Interviewer: An arginine stands out among the alanines and prolines of this site on a Streptomyces ANTAR domain-containing protein. The target sequence, possibly a single domain, is: MSVSTCPAVGTPDSSPLPLSRIAAAPLPELLASVNGKVVDGPDLPGVGGGMIERAGRVVFAMRPQQPAEERDLLVRQLLAHREGYSRDEVQAAFAAL

The starting antibody Fv is: VH: QVQLQESGPGLVKPSETLSLTCTVSGFPVSKAFLHWVRQAPGKGLEWLGVILLGEDTVYNTPFTSRLTISVDTSKNQFSLKLSSVTAADTAVYYCARGKFSYFAHWGQGTLVTVSS VL: EIVLTQSPDFQSVTPKEKVTITCRASQSISNKLHWYQQKPDQSPKLLIKHASTLESGIPSRFSGSGSGTDFTLTINSLEAEDAATYYCQQAYTWPYTFGQGTKLEIK

A model of the two together, with the target as the first chain:
Amino acid sequence: MSVSTCPAVGTPDSSPLPLSRIAAAPLPELLASVNGKVVDGPDLPGVGGGMIERAGRVVFAMRPQQPAEERDLLVRQLLAHREGYSRDEVQAAFAAL
Amino acid sequence: QVQLQESGPGLVKPSETLSLTCTVSGFPVSKAFLHWVRQAPGKGLEWLGVILLGEDTVYNTPFTSRLTISVDTSKNQFSLKLSSVTAADTAVYYCARGKFSYFAHWGQGTLVTVSS
Amino acid sequence: EIVLTQSPDFQSVTPKEKVTITCRASQSISNKLHWYQQKPDQSPKLLIKHASTLESGIPSRFSGSGSGTDFTLTINSLEAEDAATYYCQQAYTWPYTFGQGTKLEIK
């Protein structure tokens, strides 16, 4: 399982991050904006990473020894889905990467 | 094959607006992160700003009041306008395509001199 | 903003020798540092991304190392074509910033 999300959070009036910022901003700035943290998770075959959200903190548990660009892309994908962007929207924006 | 090429006047008078265009081939400007970077003679590189996917812009702090970056999707170009220029704005100006926060493709650069 | 300080500013080196260029960041920037080569009258060219990942098409004599605040670009056996100015760039936060450059000449 390459992407895993927590149960959906129905927060309709949150100011979502623009998808262009999710795609392009320096990852540390994006992580700060969601009180986010990247850690090494279990080294499971076929699993790139997952996301857990609790009490306003987001933890990205990513596969150890993951190439830096693969990890960056997956974290941004998880964040975009958290913000409610569709798969097609994410694919289109992330083609720029 | 990705190519970027800057064009515009090489001489601009103080207090006027510096205007440059970057012509892009190999990808649509609306689907890229497109930056302007400059280099004063004998100095290092200075990031000016970026336009993201043809829409959102981010400018380096000293330039927020003077700099505009925009796109023309019909010509596949993006542009820089820097108002109220002084001699300190004399530099080689580069357009560049960003990937994962590094600059993968650069134009050749164009020298702009601000002089009376 | 994050200041990057390179050392040395200038170095004249005999071909085939090993060259080391350093870049120090004013705060920790993790591995968010990239290296560029700029030859006279040319635009910068990406050499190393994410501190240590060699860009495709760059000769293996180039390598990068470091994390946090101290980073190194190494050229293991200098070639004449490596005469250029080298810049580090941090990508930890906007605004992106560059080191002041290190100019290499070949004796």
């Amino acid at each position: 399982m390459s992407v895993s999300t927590c149960p959906a959070v129905g927060t309709p009036d949150s100011s979502p991050l623009p998808l262009s910022r999710i795609a392009a901003a320096p990852l540390p700035e994006l992580l700060a904006s969601v009180n986010g943290k990247v850690v090494d998770g279990p080294d499971l075959p076929g699993v790139g990473g997952g996301m857990i959200e609790r009490a306003g903190r987001v933890v990205f548990a990513m596969r150890p020894q993951q190439p830096a660009e693969e990890r960056d892309l997956l974290v941004r994908q998880l964040l975009a889905h958290r913000e409610g962007y569709s798969r097609d929207e994410v694919q289109a924006a992330f083609a720029a990467l | 094959q990705v190519q970027l090429q800057e064009s515009g006047p090489g001489l601009v008078k103080p207090s006027e607006t510096l205007s440059l265009t970057c012509t892009v081939s190999g990808f649509p400007v609306s689907k890229a992160f497109l930056h302007w970077v400059r280099q004063a003679p004998g100095k290092g590189l200075e990031w000016l700003g970026v336009i993201l996917l043809g829409e959102d812009t981010v400018y380096n702090t000293p330039f927020t009041s003077r700099l505009t970056i925009s796109v023309d999707t019909s010509k596949n170009q993006f542009s820089l306008k820097l108002s109220s220029v002084t001699a300190a704005d004399t530099a080689v100006y580069y357009c560049a395509r960003g990937k994962f926060s590094y600059f993968a493709h650069w134009g050749q650069g164009t020298l702009v001199t601000v002089s009376s | 903003e994050i200041v990057l300080t390179q050392s040395p500013d200038f170095q004249s080196v005999t071909p085939k020798e090993k060259v080391t260029i350093t870049c120090r960041a004013s705060q920790s920037i993790s591995n968010k540092l990239h290296w560029y080569q700029q030859k006279p009258d040319q635009s910068p060219k990406l050499l190393i991304k994410h501190a240590s990942t060699l860009e495709s098409g760059i000769p293996s004599r180039f390598s990068g190392s470091g994390s946090g605040t101290d980073f190194t670009l190494t050229i293991n056996s200098l070639e004449a074509e490596d005469a250029a100015t080298y810049y580090c760039q941090q990508a930890y936060t906007w605004p992106y910033t560059f080191g002041q450059g290190t100019k290499l000449e070949i004796k």

How do they meet?

Designer: The antibody covers the target's Ser20 to Glu29 stretch, including that arginine, Arg21, and reaches Glu69 and the terminal Ala96 and Leu97. Every structure and outcome here reflects a prediction model's view rather than a laboratory measurement. Antibody residues carry H: or L: for heavy or light chain, target residues have no prefix, and each chain is numbered sequentially.

Interviewer: What does L:Trp94Lys do?

Designer: The tryptophan lies across Arg21, Ala24, Ala25 and Pro26, while its backbone hydrogen-bonds to Glu29. With lysine, predicted affinity is far lower, and the antibody has no reliable placement. A thin, charged chain probably cannot replace a broad ring on this largely nonpolar patch.

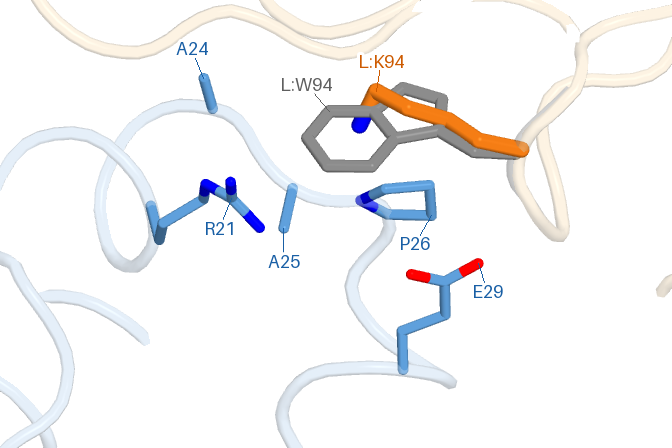
L:Trp94Lys is overlaid on the earlier pose near Arg21, Ala24, Pro26 and Glu29, with the old side chain gray, the new one orange and target residues blue. Throughout, dashed lines are the polar contacts of just the one model drawn; the text goes by what most predictions agree on, which may be fewer bonds.

Interviewer: And H:Lys31Ile?

Designer: That lysine only grazes Ala96. The mutation is predicted to diminish binding. No trustworthy pose emerges, and so faint a contact does not explain the loss.

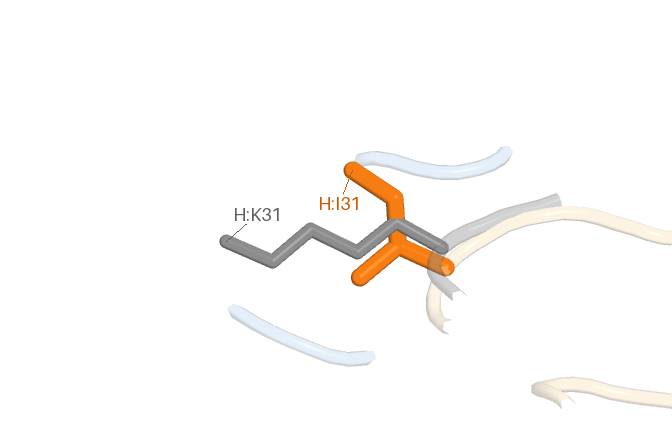
H:Lys31Ile is shown with no target residue close enough to draw.

Interviewer: What about H:Lys31Asp + H:Phe100Met?

Designer: Besides the lysine near Ala96, this replaces a ring resting against Glu69 and Leu97. The predicted effect is strongly negative, and the binding geometry becomes uncertain. Losing the ring may matter, but both mutants lacking H:Lys31 suffer, so either mutation could be responsible.

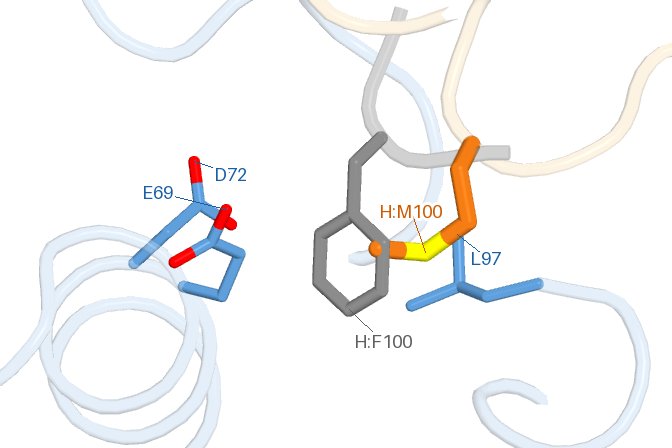
H:Phe100Met appears with Glu69, Asp72 and Leu97.

Interviewer: How does H:Gly98Gln fare?

Designer: The glycine scarcely reaches Ala96. Predicted affinity is higher, making this the best design so far. Glutamine brushes Ala24 and Ala96, while L:Trp94 loses its packing against Ala24. A side chain may fill spare room or steady the loop, though these light contacts leave the cause open.

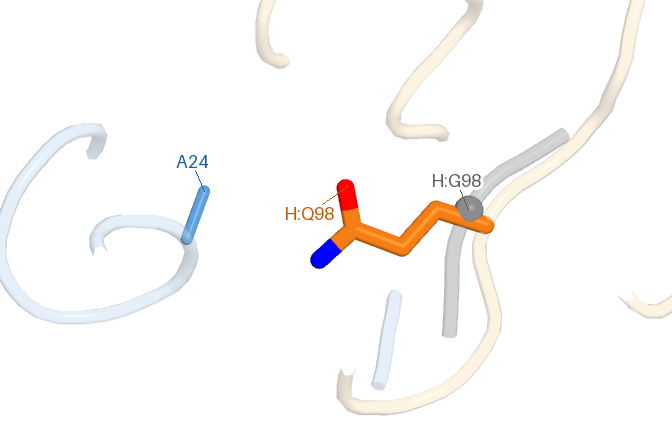
H:Gly98Gln is drawn beside Ala24.

Interviewer: Building on that, what comes of H:Pro28Leu + L:Thr93Ser?

Designer: The proline has no lasting target contact, while the threonine both touches and hydrogen-bonds to Glu29. Predicted affinity is about the same, so neither mutation is kept. Leucine also finds no steady partner, and serine stays against Glu29 without the hydrogen bond, suggesting that bond contributes little.

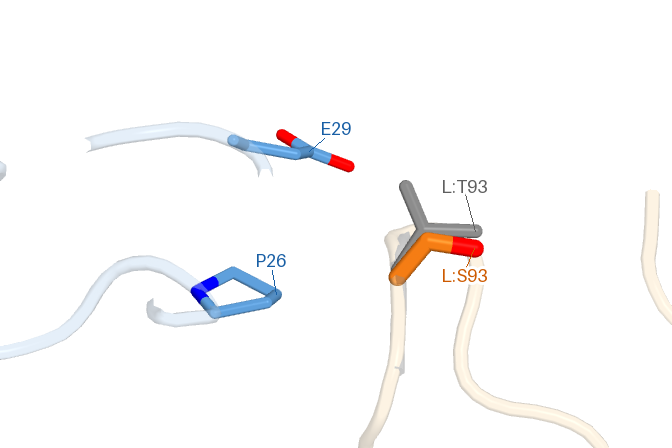
L:Thr93Ser is shown with Pro26 and Glu29.

Interviewer: And H:Ala32Tyr + L:Tyr96Phe?

Designer: The alanine skims Ala96, and the light-chain tyrosine skims Ala24 and Pro26. The predicted effect is roughly neutral, and the pair is set aside. H:Tyr32 settles against Ala96 and L:Phe96 against Pro26. Packing also grows at Pro28, Glu69 and Asp72, but Leu97 loses its contact with H:Phe33 and its hydrogen bond from H:Lys99, so gains and losses may cancel.

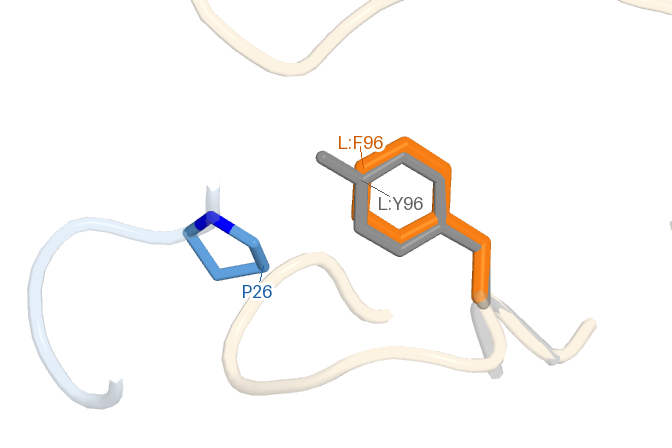
L:Tyr96Phe appears beside Pro26, with the old binder overlaid on the new pose.

Interviewer: What happens with L:Ala91Val + L:Tyr96Trp?

Designer: Both original residues lightly touch Pro26, and the tyrosine also brushes Ala24. Predicted binding hardly changes, so the best design so far stands. Both replacements still only graze Pro26, and their extra bulk apparently adds little useful contact.

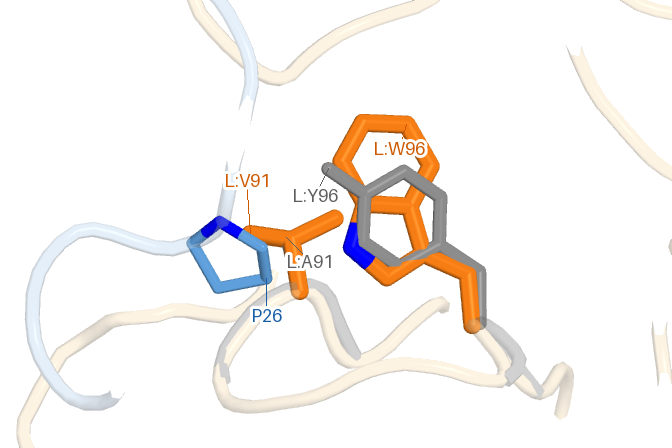
L:Ala91Val + L:Tyr96Trp is shown near Pro26, with the old binder overlaid on the new pose.

Interviewer: How about H:Phe33Arg + H:Phe100Leu?

Designer: H:Phe33 spans Ala23, Ala24, Ala96 and Leu97, while H:Phe100 meets Glu69 and Leu97. This mutant has lower predicted affinity. In a shifted pose, arginine retains Ala24 and Leu97, and leucine has no steady contact. H:Lys99 also releases Leu97, and H:Leu53 leaves Ala93. Flat rings probably suit these surfaces better, though the mutations cannot be judged separately.

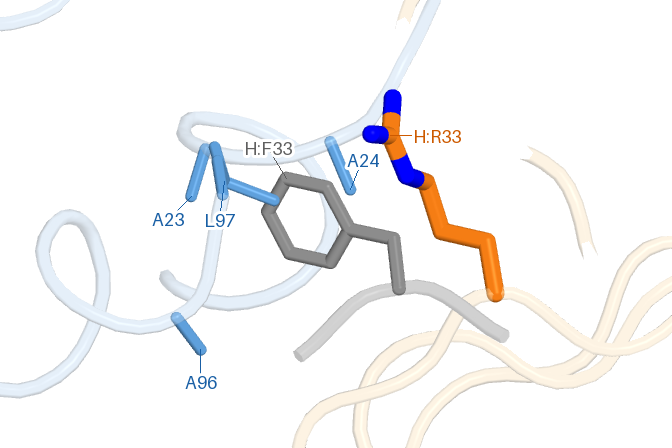
H:Phe33Arg is drawn among Ala23, Ala24, Ala96 and Leu97.

Interviewer: What does H:Leu52Asp do?

Designer: The leucine rests on Ser20 and Ala24. The predicted effect is negative. Aspartate forms a salt bridge with Arg21, but the pose moves, and H:Phe33 trades Ala23, Ala96 and Leu97 for Arg21 and Ala25. The new charge pair seems a poor exchange for the original nonpolar fit.

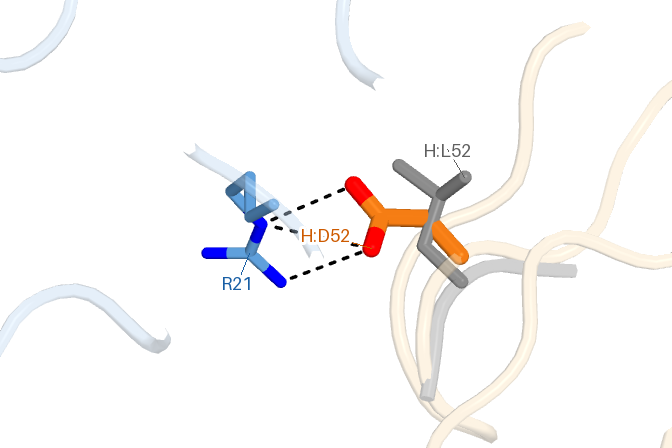
H:Leu52Asp appears beside Arg21, with the old binder overlaid on the new pose.

Interviewer: And H:Arg97Trp + L:Lys49Gly?

Designer: In the best design so far, the arginine just reaches Ala96, and the framework lysine just reaches Glu69. Predicted affinity is much lower, with no dependable pose. Removing positive charge near Glu69 could hurt, as could a bulky ring at the base of the third heavy-chain loop.

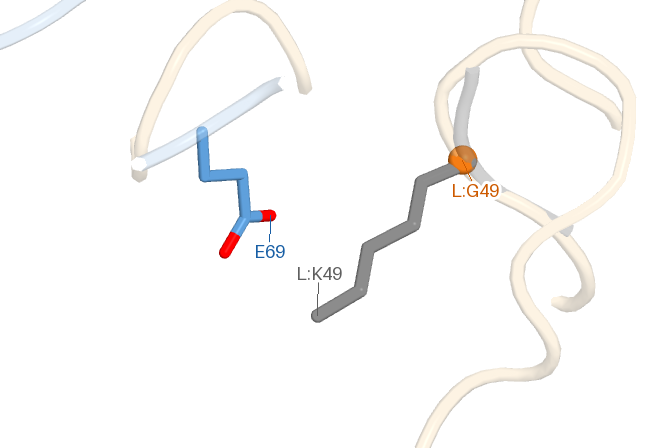
L:Lys49Gly is overlaid on the earlier pose beside Glu69.

Interviewer: What of H:Ala32Tyr + H:Leu52Thr?

Designer: The alanine sits at the edge of Ala96, and the leucine covers Ser20 and Ala24. The pair is predicted to diminish binding sharply, and no clear arrangement emerges. H:Ala32Tyr is tolerated in an earlier pairing, which casts suspicion on the smaller, more polar threonine without isolating it.

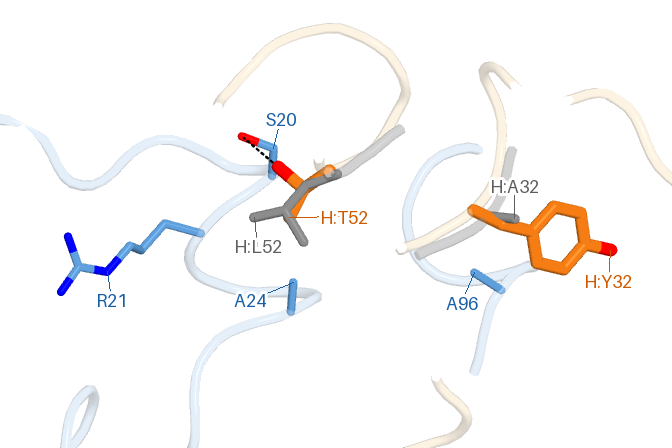
H:Ala32Tyr + H:Leu52Thr is shown with Ser20, Arg21, Ala24 and Ala96.

Interviewer: How does H:Asp56Trp turn out?

Designer: The aspartate makes a salt bridge with Arg21. Far lower predicted affinity follows its replacement, and the antibody cannot be placed with confidence. Tryptophan removes the complementary charge and adds considerable bulk, either of which could disrupt this edge of the interface.

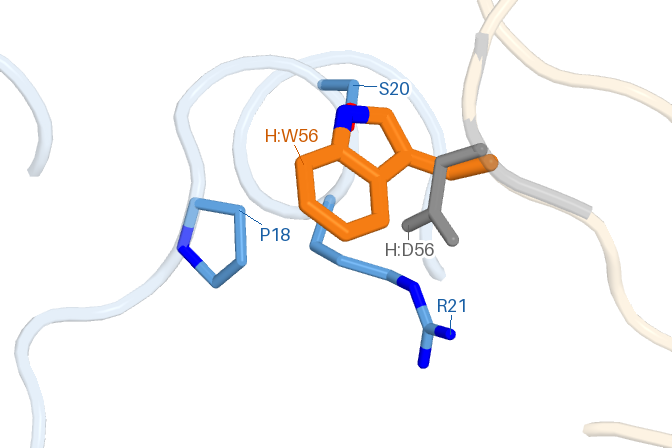
H:Asp56Trp is overlaid on the earlier pose near Pro18, Ser20 and Arg21.

Interviewer: What about L:Lys32Tyr + L:Tyr96Trp?

Designer: The lysine grazes Asp72, and the tyrosine grazes Ala24 and Pro26. Together the mutations are predicted to boost binding greatly, and this becomes the best design so far. L:Tyr32 lies against Pro28, while L:Trp96 only brushes Pro26. H:Asp56 gains a hydrogen bond to Ser20 and packing against Arg21, and H:Phe100 reaches Asp72. Aromatic faces pair well with proline rings, so the Pro28 contact is a plausible contributor. L:Tyr96Trp brings no gain alongside L:Ala91Val, but neither of the present mutations appears alone, so the credit belongs to the pair.

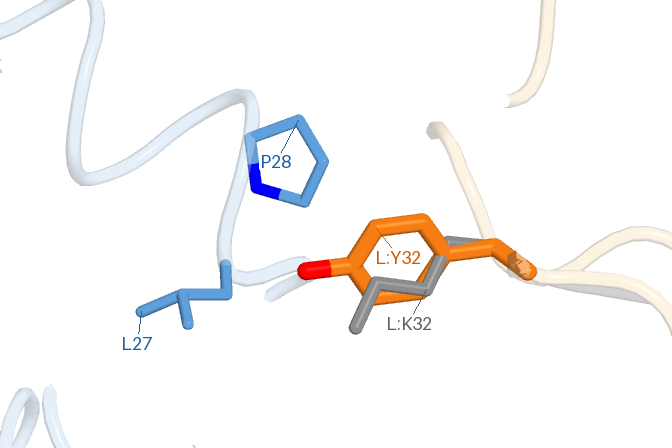
L:Lys32Tyr appears near Leu27 and Pro28, with the old binder overlaid on the new pose.

Interviewer: From there, what does H:Leu52Ile + H:Val58Ile do?

Designer: The leucine contacts Ser20 and Ala24, and the valine skims Arg21. Predicted affinity stays about level, so neither is carried forward. H:Ile52 preserves the leucine's contacts, consistent with a need for nonpolar bulk. H:Ile58 leans on Arg21 as L:Trp94 loses that contact, perhaps an even trade.

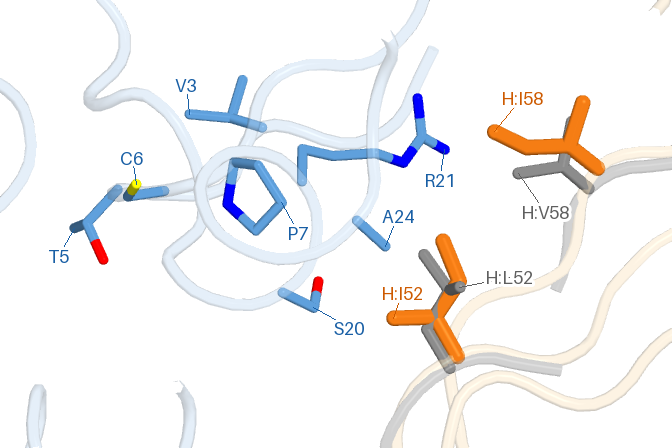
H:Leu52Ile + H:Val58Ile is drawn with target residues including Ser20, Arg21 and Ala24.

Interviewer: And H:Phe33Ile + H:Tyr102His?

Designer: The phenylalanine bridges Ala23, Ala24, Ala96 and Leu97, and the tyrosine lies against Glu69 and hydrogen-bonds to it. Here the predicted effect is negative. Isoleucine keeps only Ala24 and Ala96, and histidine hardly meets Glu69. Although H:Leu52 gains Arg21, H:Asp56 loses its added contacts and H:Lys99 its packing against Leu97. Shorter reach at either mutated position could explain the decline.

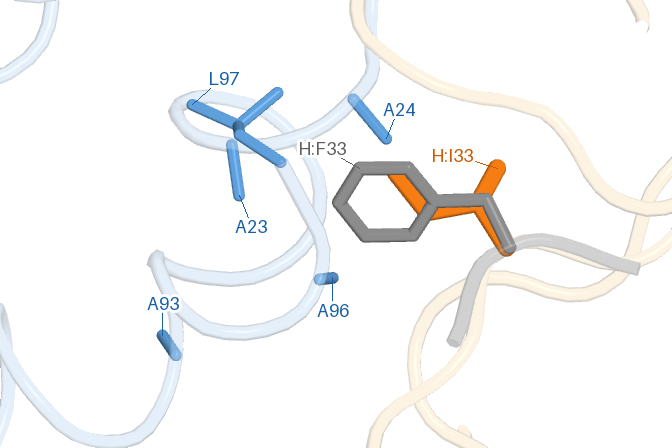
H:Phe33Ile is shown among Ala23, Ala24, Ala93, Ala96 and Leu97.

Interviewer: How does H:Leu52Asp behave in this background?

Designer: The leucine still covers Ser20 and Ala24. Predicted affinity is far lower, this time without a credible pose. That reinforces the inference that this position suits a hydrophobic side chain, despite the nearby Arg21.

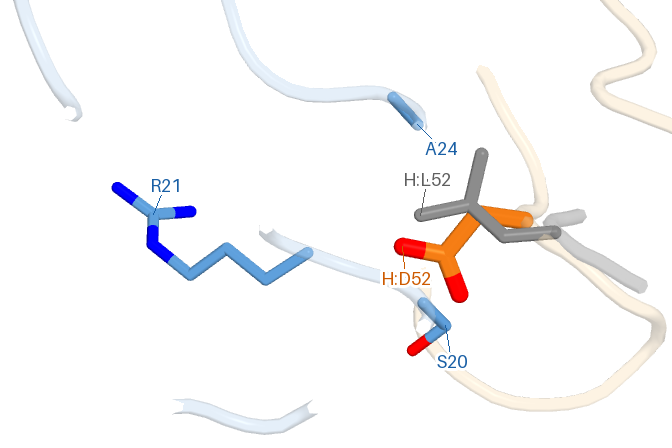
H:Leu52Asp appears with Ser20, Arg21 and Ala24.

Interviewer: What happens with H:Thr57Tyr + H:Gln98Met?

Designer: The threonine brushes Arg21, and the glutamine now hydrogen-bonds to the backbone of Ala24. The combination is predicted to diminish binding. Tyrosine makes a backbone hydrogen bond to Arg21, while methionine merely grazes Ala96. L:Trp96 settles onto Pro26, but L:Trp94 loses Ala24. Losing glutamine's amide may be the cost, though the tyrosine could also contribute.

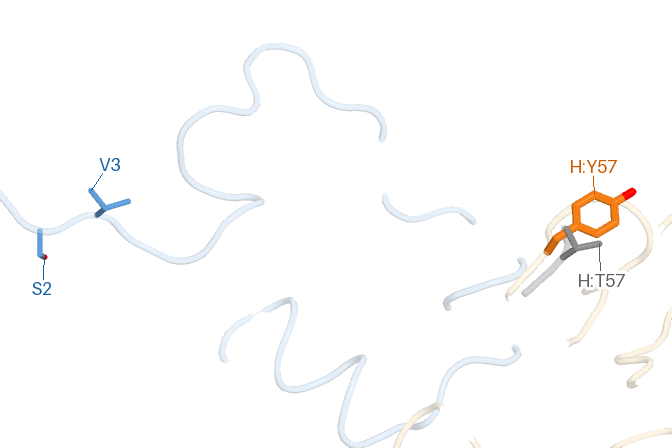
H:Thr57Tyr is drawn with Ser2 and Val3.

Interviewer: Which design is best overall?

Designer: It is H:Gly98Gln + L:Lys32Tyr + L:Tyr96Trp, with far higher predicted affinity than the start and a confidently modelled interface. Its sequence is: VH: QVQLQESGPGLVKPSETLSLTCTVSGFPVSKAFLHWVRQAPGKGLEWLGVILLGEDTVYNTPFTSRLTISVDTSKNQFSLKLSSVTAADTAVYYCARQKFSYFAHWGQGTLVTVSS VL: EIVLTQSPDFQSVTPKEKVTITCRASQSISNYLHWYQQKPDQSPKLLIKHASTLESGIPSRFSGSGSGTDFTLTINSLEAEDAATYYCQQAYTWPWTFGQGTKLEIK

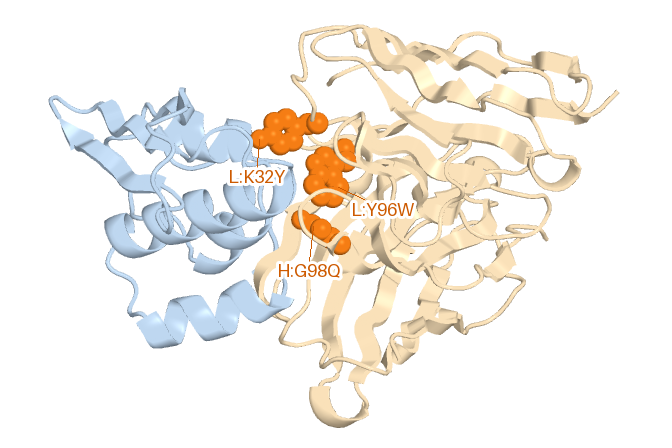
The whole final complex shows the target in pale blue, the binder in pale orange and side chains that differ from the start as orange spheres.

Interviewer: So what does this target want from a binder?

Designer: The predictions favor aromatic rings over its alanines and prolines: H:Phe33 between Ala23, Ala24 and the target's tail, L:Trp94 across Ala24 to Pro26, and L:Tyr32 and L:Tyr92 on Pro28, with L:Trp96 accompanying L:Tyr32. They favor leucine or isoleucine at H:52, aspartate at H:56 facing Arg21, and glutamine at H:98 reaching the Ala24 backbone. H:Phe100, H:Tyr102 and L:Lys49 surround Glu69, while H:Lys99 holds Leu97, though their individual contributions are not isolated.

They argue against putting charge at H:52 or L:94, trading H:Asp56 for bulk, or replacing H:Lys31 just because it makes little contact. Paired mutants also caution against giving up the rings at H:33 and H:100. A new salt bridge or hydrogen bond appears to offer little when the surrounding packing is lost.